User: The target is the Transcription regulator PadR N-terminal domain-containing protein, from Archaea.

Target sequence: MPRKSSKCTTLLLKSGRVPATVDELFERVFWKSITLATEAKIFFLKLIEMEPDGFPVSRWKEWTERRKLSTGSFYNMLHGLEGAGFIEKREGAWHVSRGFLRELEQMVILYTSLTGYEHRLK

Starting binder: QGPLDEATYGRRVLEILELLARALRKGREPAFFRFLLEASRAMREGDEERAERILRRYEEYLASQ

A model of the two together, with the target as the first chain:
């Protein structure tokens, strides 16, 4: 069963400005560091290429050396992606998670219910 | 058929996000909500062909706006 397994819950802060690009969306997940947001997108794209095997946890050092990331930055990147629901760890490797889209769908359902938008969707 | 494989799923998520950004810039959020619910259902059901058709249909819709 799911638990409070995520180290952080990712919240998209709506300050009256919506994301205009995928890059800006990643910046909302990694709001403290644009560099980290960029690296997270790069990692996610690589992870997609590595499926179905995924990204073996044991290859973290190879990645950080190639990207010139500190160990701390790398794990902050992973924790942000995991918290947002983009990735999950299974059997010693990181994999694409189905969590993000599921959460987004639930937020849309809730929003349309709360605002009365449902009648326009039918 | 089984669920979409992770690589296909990941690519579809990025495509959905691209379309969301385009919908927001064009002020077409209501149409995006319907698109998202349809696409998400196809992805949960593992219907790769349907998910692709939904993405293409919405992309064409936005291009025509």
């Amino acid at each position: 069963m799911p638990r409070k397994s995520s180290k952080c819950t990712t919240l998209l802060l709506k300050s009256g400005r919506v994301p205009a690009t995928v890059d800006e969306l990643f910046e909302r997940v990694f709001w403290k560091s644009i560099t980290l947001a960029t690296e997270a997108k790069i990692f996610f794209l690589k992870l997609i290429e590595m499926e179905p095997d995924g990204f073996p946890v044991s290859r973290w050092k190879e990645w950080t050396e190639r990207r010139k990331l500190s160990t701390g930055s790398f794990y902050n990147m992973l924790h942000g992606l995991e918290g947002a629901g983009f990735i999950e760890k299974r059997e010693g490797a990181w994999h694409v998670s189905r969590g993000f889209l599921r959460e987004l769908e639930q937020m849309v359902i809730l929003y349309t219910s709360l605002t009365g938008y449902e009648h326009r969707l039918k | 058929q089984g669920p979409l494989d992770e690589a296909t799923y990941g690519r579809r998520v990025l495509e959905i996000l691209e379309l969301l950004a385009r919908a927001l810039r064009k002020g077409r959020e209501p149409a995006f909500f319907r698109f998202l619910l349809e696409a998400s259902r196809a992805m949960r059901e593992g219907d790769e062909e349907r998910a692709e058709r939904i993405l293409r249909r919405y992309e064409e819709y936005l291009a025509s706006q």

Every structure and every effect on binding here comes from computation, not experiment.

What does the binder swap Leu55→Phe do?

Model: Leu55, in the third helix, has no lasting contact with the target. The swap is predicted to stabilize the complex, giving a new working design. Phe55 makes no lasting contact either, though binder Leu17 now reaches target Val22. Any benefit is probably indirect.

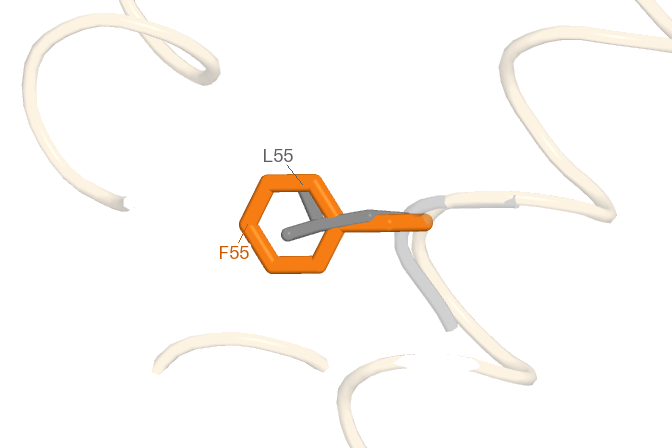
Leu55→Phe, with no target residue near enough to draw; close-ups show old side chains in gray, new ones in orange and target residues in blue. These views use one predicted model apiece and draw its polar contacts as dashes; a bond that most other predictions lack is treated as absent in the text.

User: What about Ser40→Ala in the second helix?

Model: Ser40 touches target Leu101 and hydrogen-bonds to target Glu105. The swap is predicted to be neutral, so serine stays. Alanine touches both residues without the hydrogen bond, suggesting that bond contributes little.

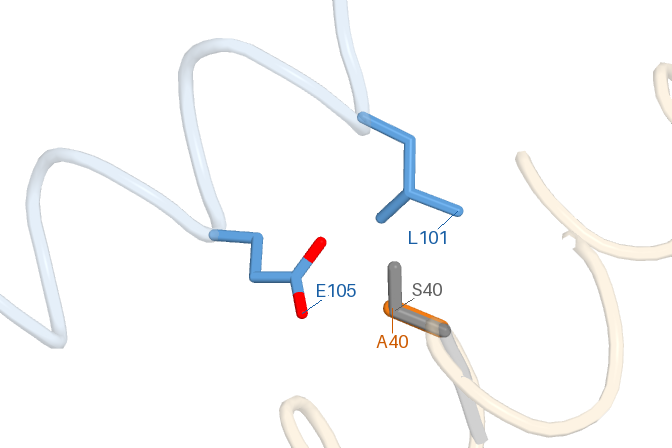
Ser40→Ala beside target Leu101 and Glu105.

User: And Leu14→Gln with Leu17→Ala, in the first helix?

Model: Leu14 lies against target Phe44, Leu45 and Ile48, and Leu17 against target Val22, Leu25, Phe86 and Phe100. The pair is predicted to be highly damaging and is dropped. No reliable binding arrangement emerges. A polar amide and a small methyl group probably cover this hydrophobic surface poorly, though their effects cannot be separated.

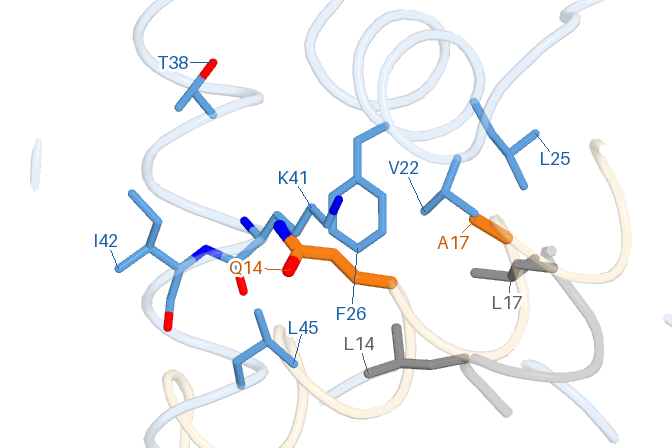
Leu14→Gln and Leu17→Ala, overlaid on the earlier pose, near target Val22, Leu25, Phe26 and Leu45.

User: How do Glu6→Asp and Ser40→Arg fare together?

Model: Glu6, early in the first helix, forms a salt bridge with target Arg90 and touches target Val96 and the like-charged Glu51. Ser40 sits by target Leu101 and Glu105. The combination is predicted to destabilize the complex and is set aside. Its placement is uncertain, but aspartate may be too short for the bridge, or arginine too bulky for serine's site.

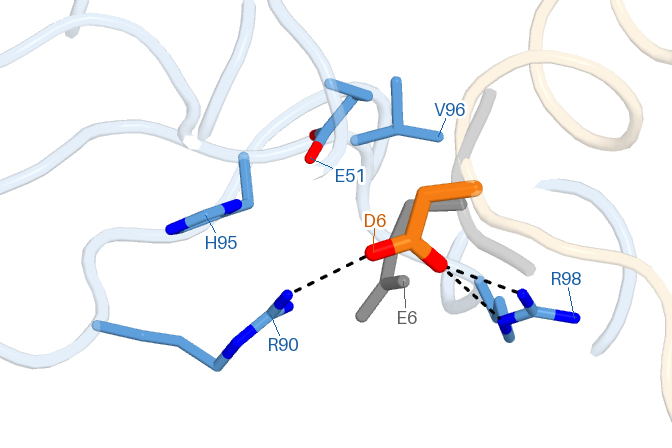
Glu6→Asp near target Glu51, Arg90, Val96 and Arg98.

User: What happens with Leu36→Ile?

Model: Leu36, in the second helix, rests against target Leu104 and Val108. Isoleucine is predicted to be advantageous and joins the working design. Of those two it touches only Leu104, while binder Glu6 gains contact with target Arg98. Branching closer to the backbone may seat the helix differently, but the contacts offer no clear explanation.

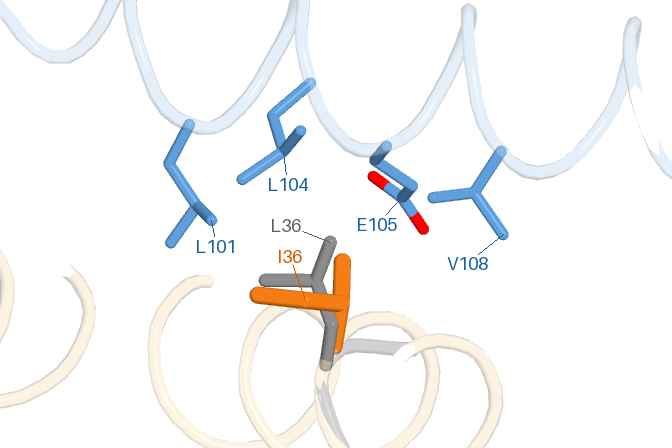
Leu36→Ile beside target Leu101, Leu104, Glu105 and Val108.

User: And Tyr9→Gln?

Model: Tyr9, in the first helix, lies against target Arg98 and Leu101 and hydrogen-bonds to the Arg98 backbone. The swap is predicted to be strongly deleterious, so tyrosine stays. The variant cannot be placed reliably. Glutamine can hydrogen-bond too, so the ring's broad surface and reach probably matter.

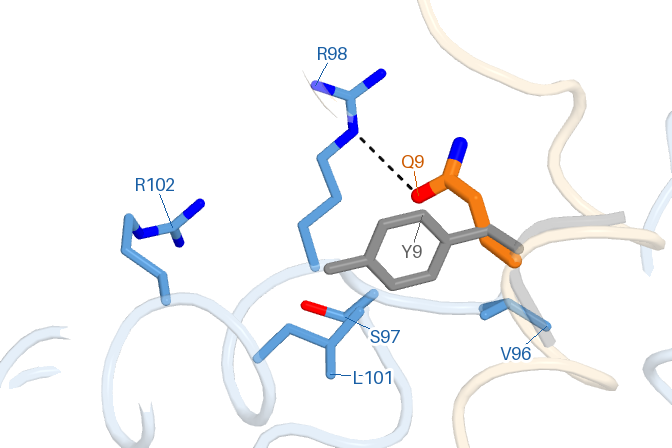
Tyr9→Gln near target Val96, Arg98 and Leu101.

User: What about Ala7→Leu with Leu24→Trp?

Model: In the first helix, Ala7 touches target Ile48 and Leu24 touches target Val18. Together the swaps are predicted to destabilize the complex greatly, and neither is kept. There is no dependable model of the bound state. Both add bulk at existing contacts, so either could cause crowding.

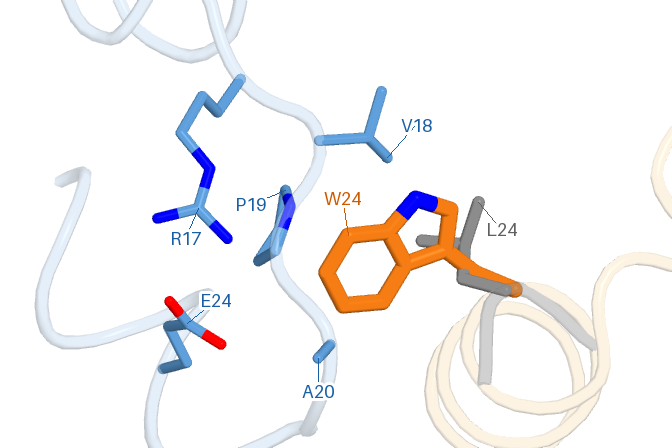
Leu24→Trp, overlaid on the earlier pose, near target Arg17, Val18 and Pro19.

User: And Ala7→Trp with Arg34→Trp?

Model: Ala7 faces target Ile48, while Arg34, in the second helix, only grazes target Leu121 and Lys122. This pair is predicted to be severely damaging and is discarded. Its docking is unresolved. Both variants that enlarge position 7 fare badly, hinting at limited room, but each carries a second swap that could be responsible.

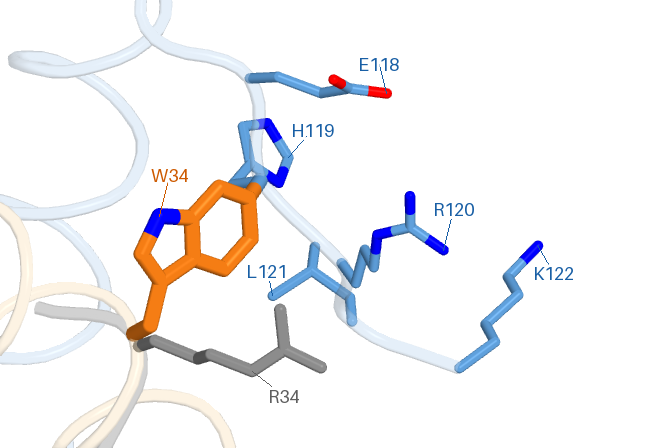
Arg34→Trp near target Arg120, Leu121 and Lys122.

User: What does Arg44→Lys do?

Model: Arg44, in the second helix, forms a salt bridge with target Glu105. Lysine is predicted to be deleterious, so arginine remains. The bridge survives, but binder Arg11 loses contact with target Ile48. Charge alone seems insufficient; arginine's longer reach and multiple hydrogen-bond donors may hold the helix better.

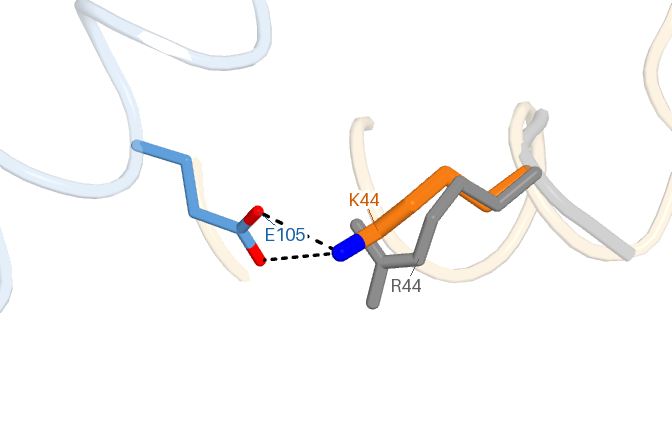
Arg44→Lys beside target Glu105.

User: How about Ala21→Gln with Ile36→Leu?

Model: Ala21, in the first helix, touches target Ala20 and Thr21, and Ile36 touches target Leu104. The pair is predicted to destabilize the complex and is not kept. Gln21 retains alanine's partners and Leu36 regains target Val108, but binder Pro3, Leu24 and Pro30 each lose a contact. Undoing the earlier isoleucine gain could explain the result without any harm from glutamine.

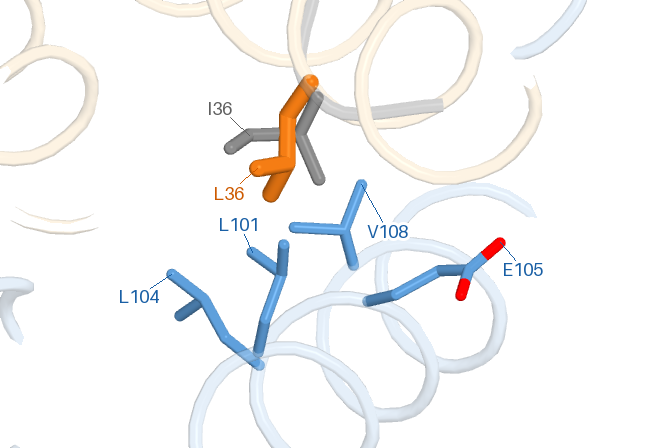
Ile36→Leu beside target Leu101, Leu104 and Val108.

User: And Pro3→Gly?

Model: Pro3, in the opening loop, leans against target Arg98. Glycine is predicted to be tolerated, with no real gain, so proline stays. Gly3 makes no lasting contact, and binder Glu6 loses a salt bridge to Arg98, while binder Pro30 reaches target Arg120. The proline contact appears dispensable.

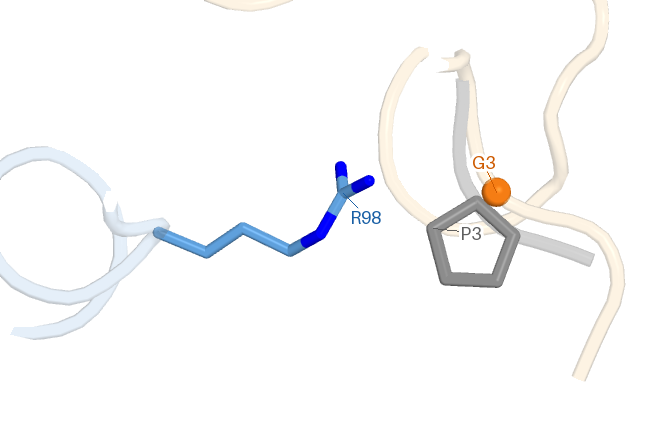
Pro3→Gly beside target Arg98.

User: What about Asp5→Tyr with Ile16→Tyr?

Model: Asp5, in the opening loop, just brushes target Arg98, and Ile16, in the first helix, contacts target Leu101. The swaps are predicted to be highly deleterious and are dropped. No trustworthy bound structure results. Either new ring might be hard to accommodate, and this step cannot distinguish them.

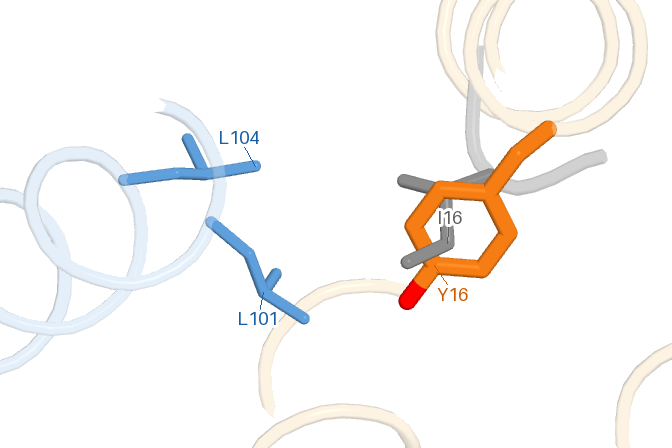
Ile16→Tyr, overlaid on the earlier pose, near target Leu101 and Leu104.

User: And Asp5→Tyr alone?

Model: This changes only the aspartate at the edge of target Arg98. It is predicted to destabilize the complex severely, so Asp5 stays. Placement is again uncertain. This swap could account for the previous result, leaving Tyr16's effect unknown. So slight a contact explains little, though aspartate may complement Arg98's charge or cap the start of the first helix.

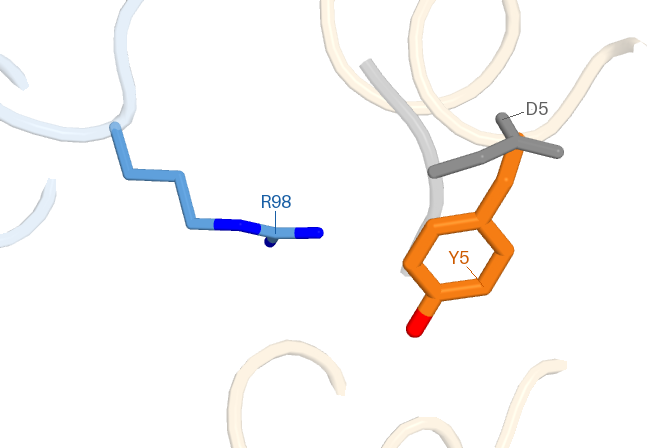
Asp5→Tyr beside target Arg98.

User: How do Ile36→Phe and Leu37→Arg fare?

Model: In the second helix, Ile36 meets target Leu104, and Leu37 meets target Val108 and Ile109. The combination is predicted to be very damaging and is left behind. It yields no convincing arrangement on the target. A larger ring could crowd this hydrophobic patch, and a charge could be costly to bury there; either might suffice.

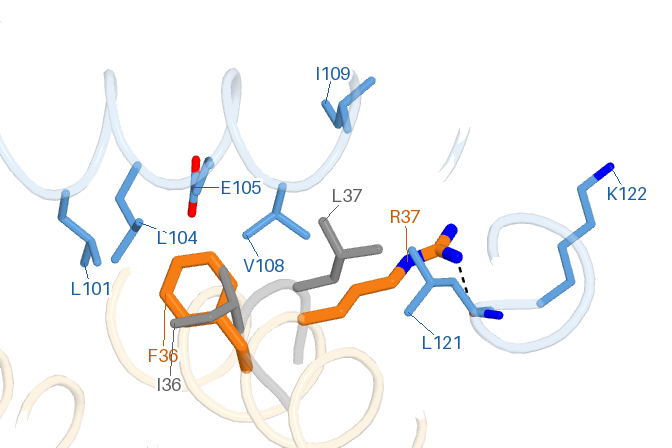
Ile36→Phe and Leu37→Arg near target Leu104, Val108 and Ile109.

User: What about Phe33→Met?

Model: Phe33, in the second helix, nestles among target Val108, Tyr111, Tyr117 and Leu121. Methionine is predicted to be neutral, and the working design keeps phenylalanine. Met33 reaches the same residues, suggesting that hydrophobic bulk matters more here than an aromatic ring.

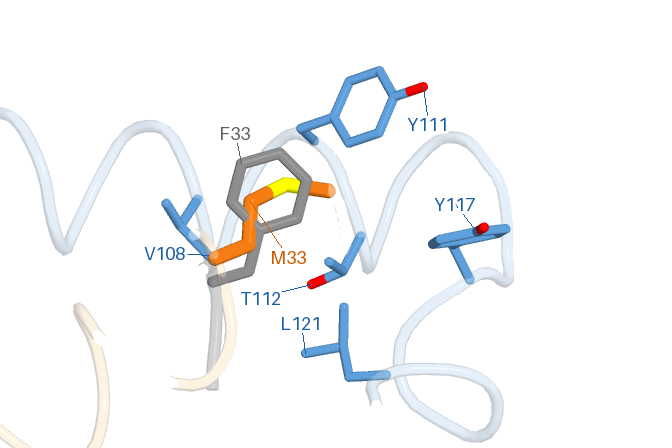
Phe33→Met among target Val108, Tyr111, Tyr117 and Leu121.

User: And Glu6→Leu with Leu20→Met?

Model: Glu6 forms salt bridges with target Arg90 and Arg98, touches target Val96 and lies close to the negative target Glu51. Leu20, also in the first helix, has no lasting contact. The pair is predicted to be beneficial, and both swaps enter the working design. Leu6 rests against Glu51 and Arg98, Met20 lightly touches target Leu12, Leu25, Phe100 and Leu104, and binder Tyr9 gains Val96. Relief of charge repulsion may outweigh the lost bridges, or methionine's reach may help; neither swap is tested alone.

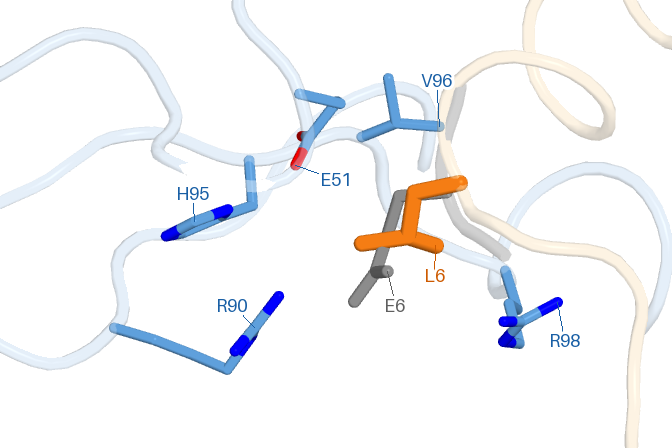
Glu6→Leu near target Glu51, Arg90, Val96 and Arg98.

User: What do Arg11→Lys and Pro30→Asp do?

Model: Arg11, in the first helix, only skims target Ile48, and Pro30, in the second, touches target Tyr117. Together the swaps are predicted to stabilize the complex, so both are carried forward. Lys11 settles against Ile48, and Asp30 comes marginally into contact with target Arg120. Binder Tyr9 adds a hydrogen bond to the target Leu101 backbone, while binder Pro3 and Leu6 reach target Arg98 and Val96, respectively. Closer packing or charge attraction could contribute, but the credit cannot be divided.

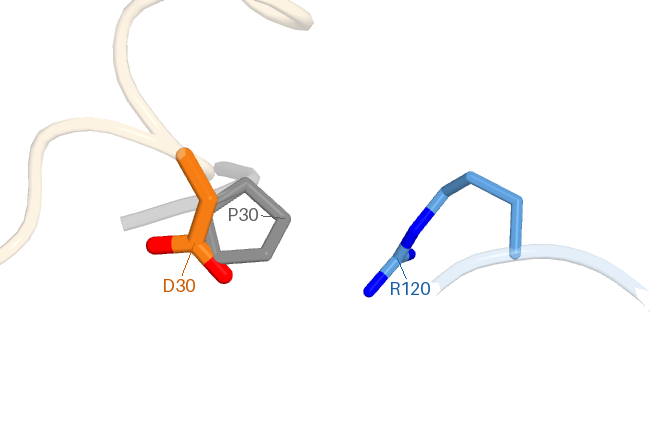
Pro30→Asp near target Arg120, with the old binder overlaid on the new pose.

User: Which design is best overall, and what does this target want?

Model: The best design carries Glu6→Leu, Arg11→Lys, Leu20→Met, Pro30→Asp, Leu36→Ile and Leu55→Phe. Its interface is modelled with confidence, and the swaps together are predicted to be highly advantageous over the start.

Final binder: QGPLDLATYGKRVLEILELMARALRKGREDAFFRFILEASRAMREGDEERAERIFRRYEEYLASQ

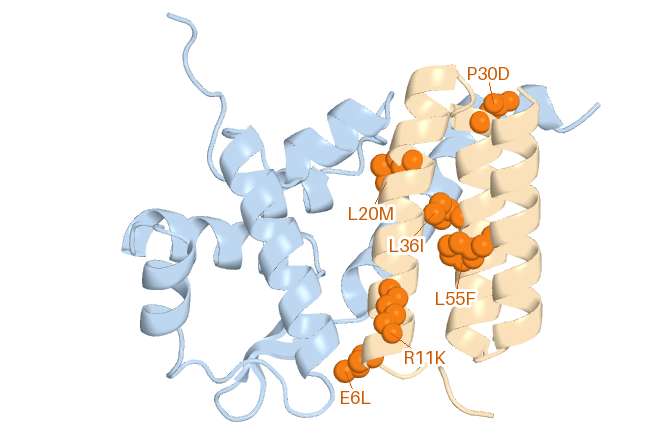
The whole final complex, with the target pale blue, the binder pale orange and side chains that differ from the start as orange spheres.

The predictions favor two binder helices presenting mostly hydrophobic faces. On the first, Val13, Leu14 and Leu17 cover the target patch of Phe26, Phe44, Leu45, Ile48, Phe86 and Phe100. Tyr9 supplies both a ring against target Arg98 and Leu101 and hydrogen bonds to their backbones. Leu6 with Met20, and Lys11 with Asp30, are favored as pairs.

On the second helix, the predictions favor a sizeable nonpolar residue at 33, either phenylalanine or methionine, and isoleucine over leucine at 36. With Leu37, these cover target Leu101, Leu104, Val108, Ile109 and Tyr111. Serine and alanine both suit position 40, while arginine is preferred to lysine at 44, opposite target Glu105. Away from the interface, phenylalanine is favored at 55.

The predictions argue most clearly against glutamine at binder position 9 and tyrosine at 5. From paired swaps, and so less certainly, they also discourage polar or small residues at 14 and 17, extra bulk at 7, and a ring at 36 alongside a charge at 37.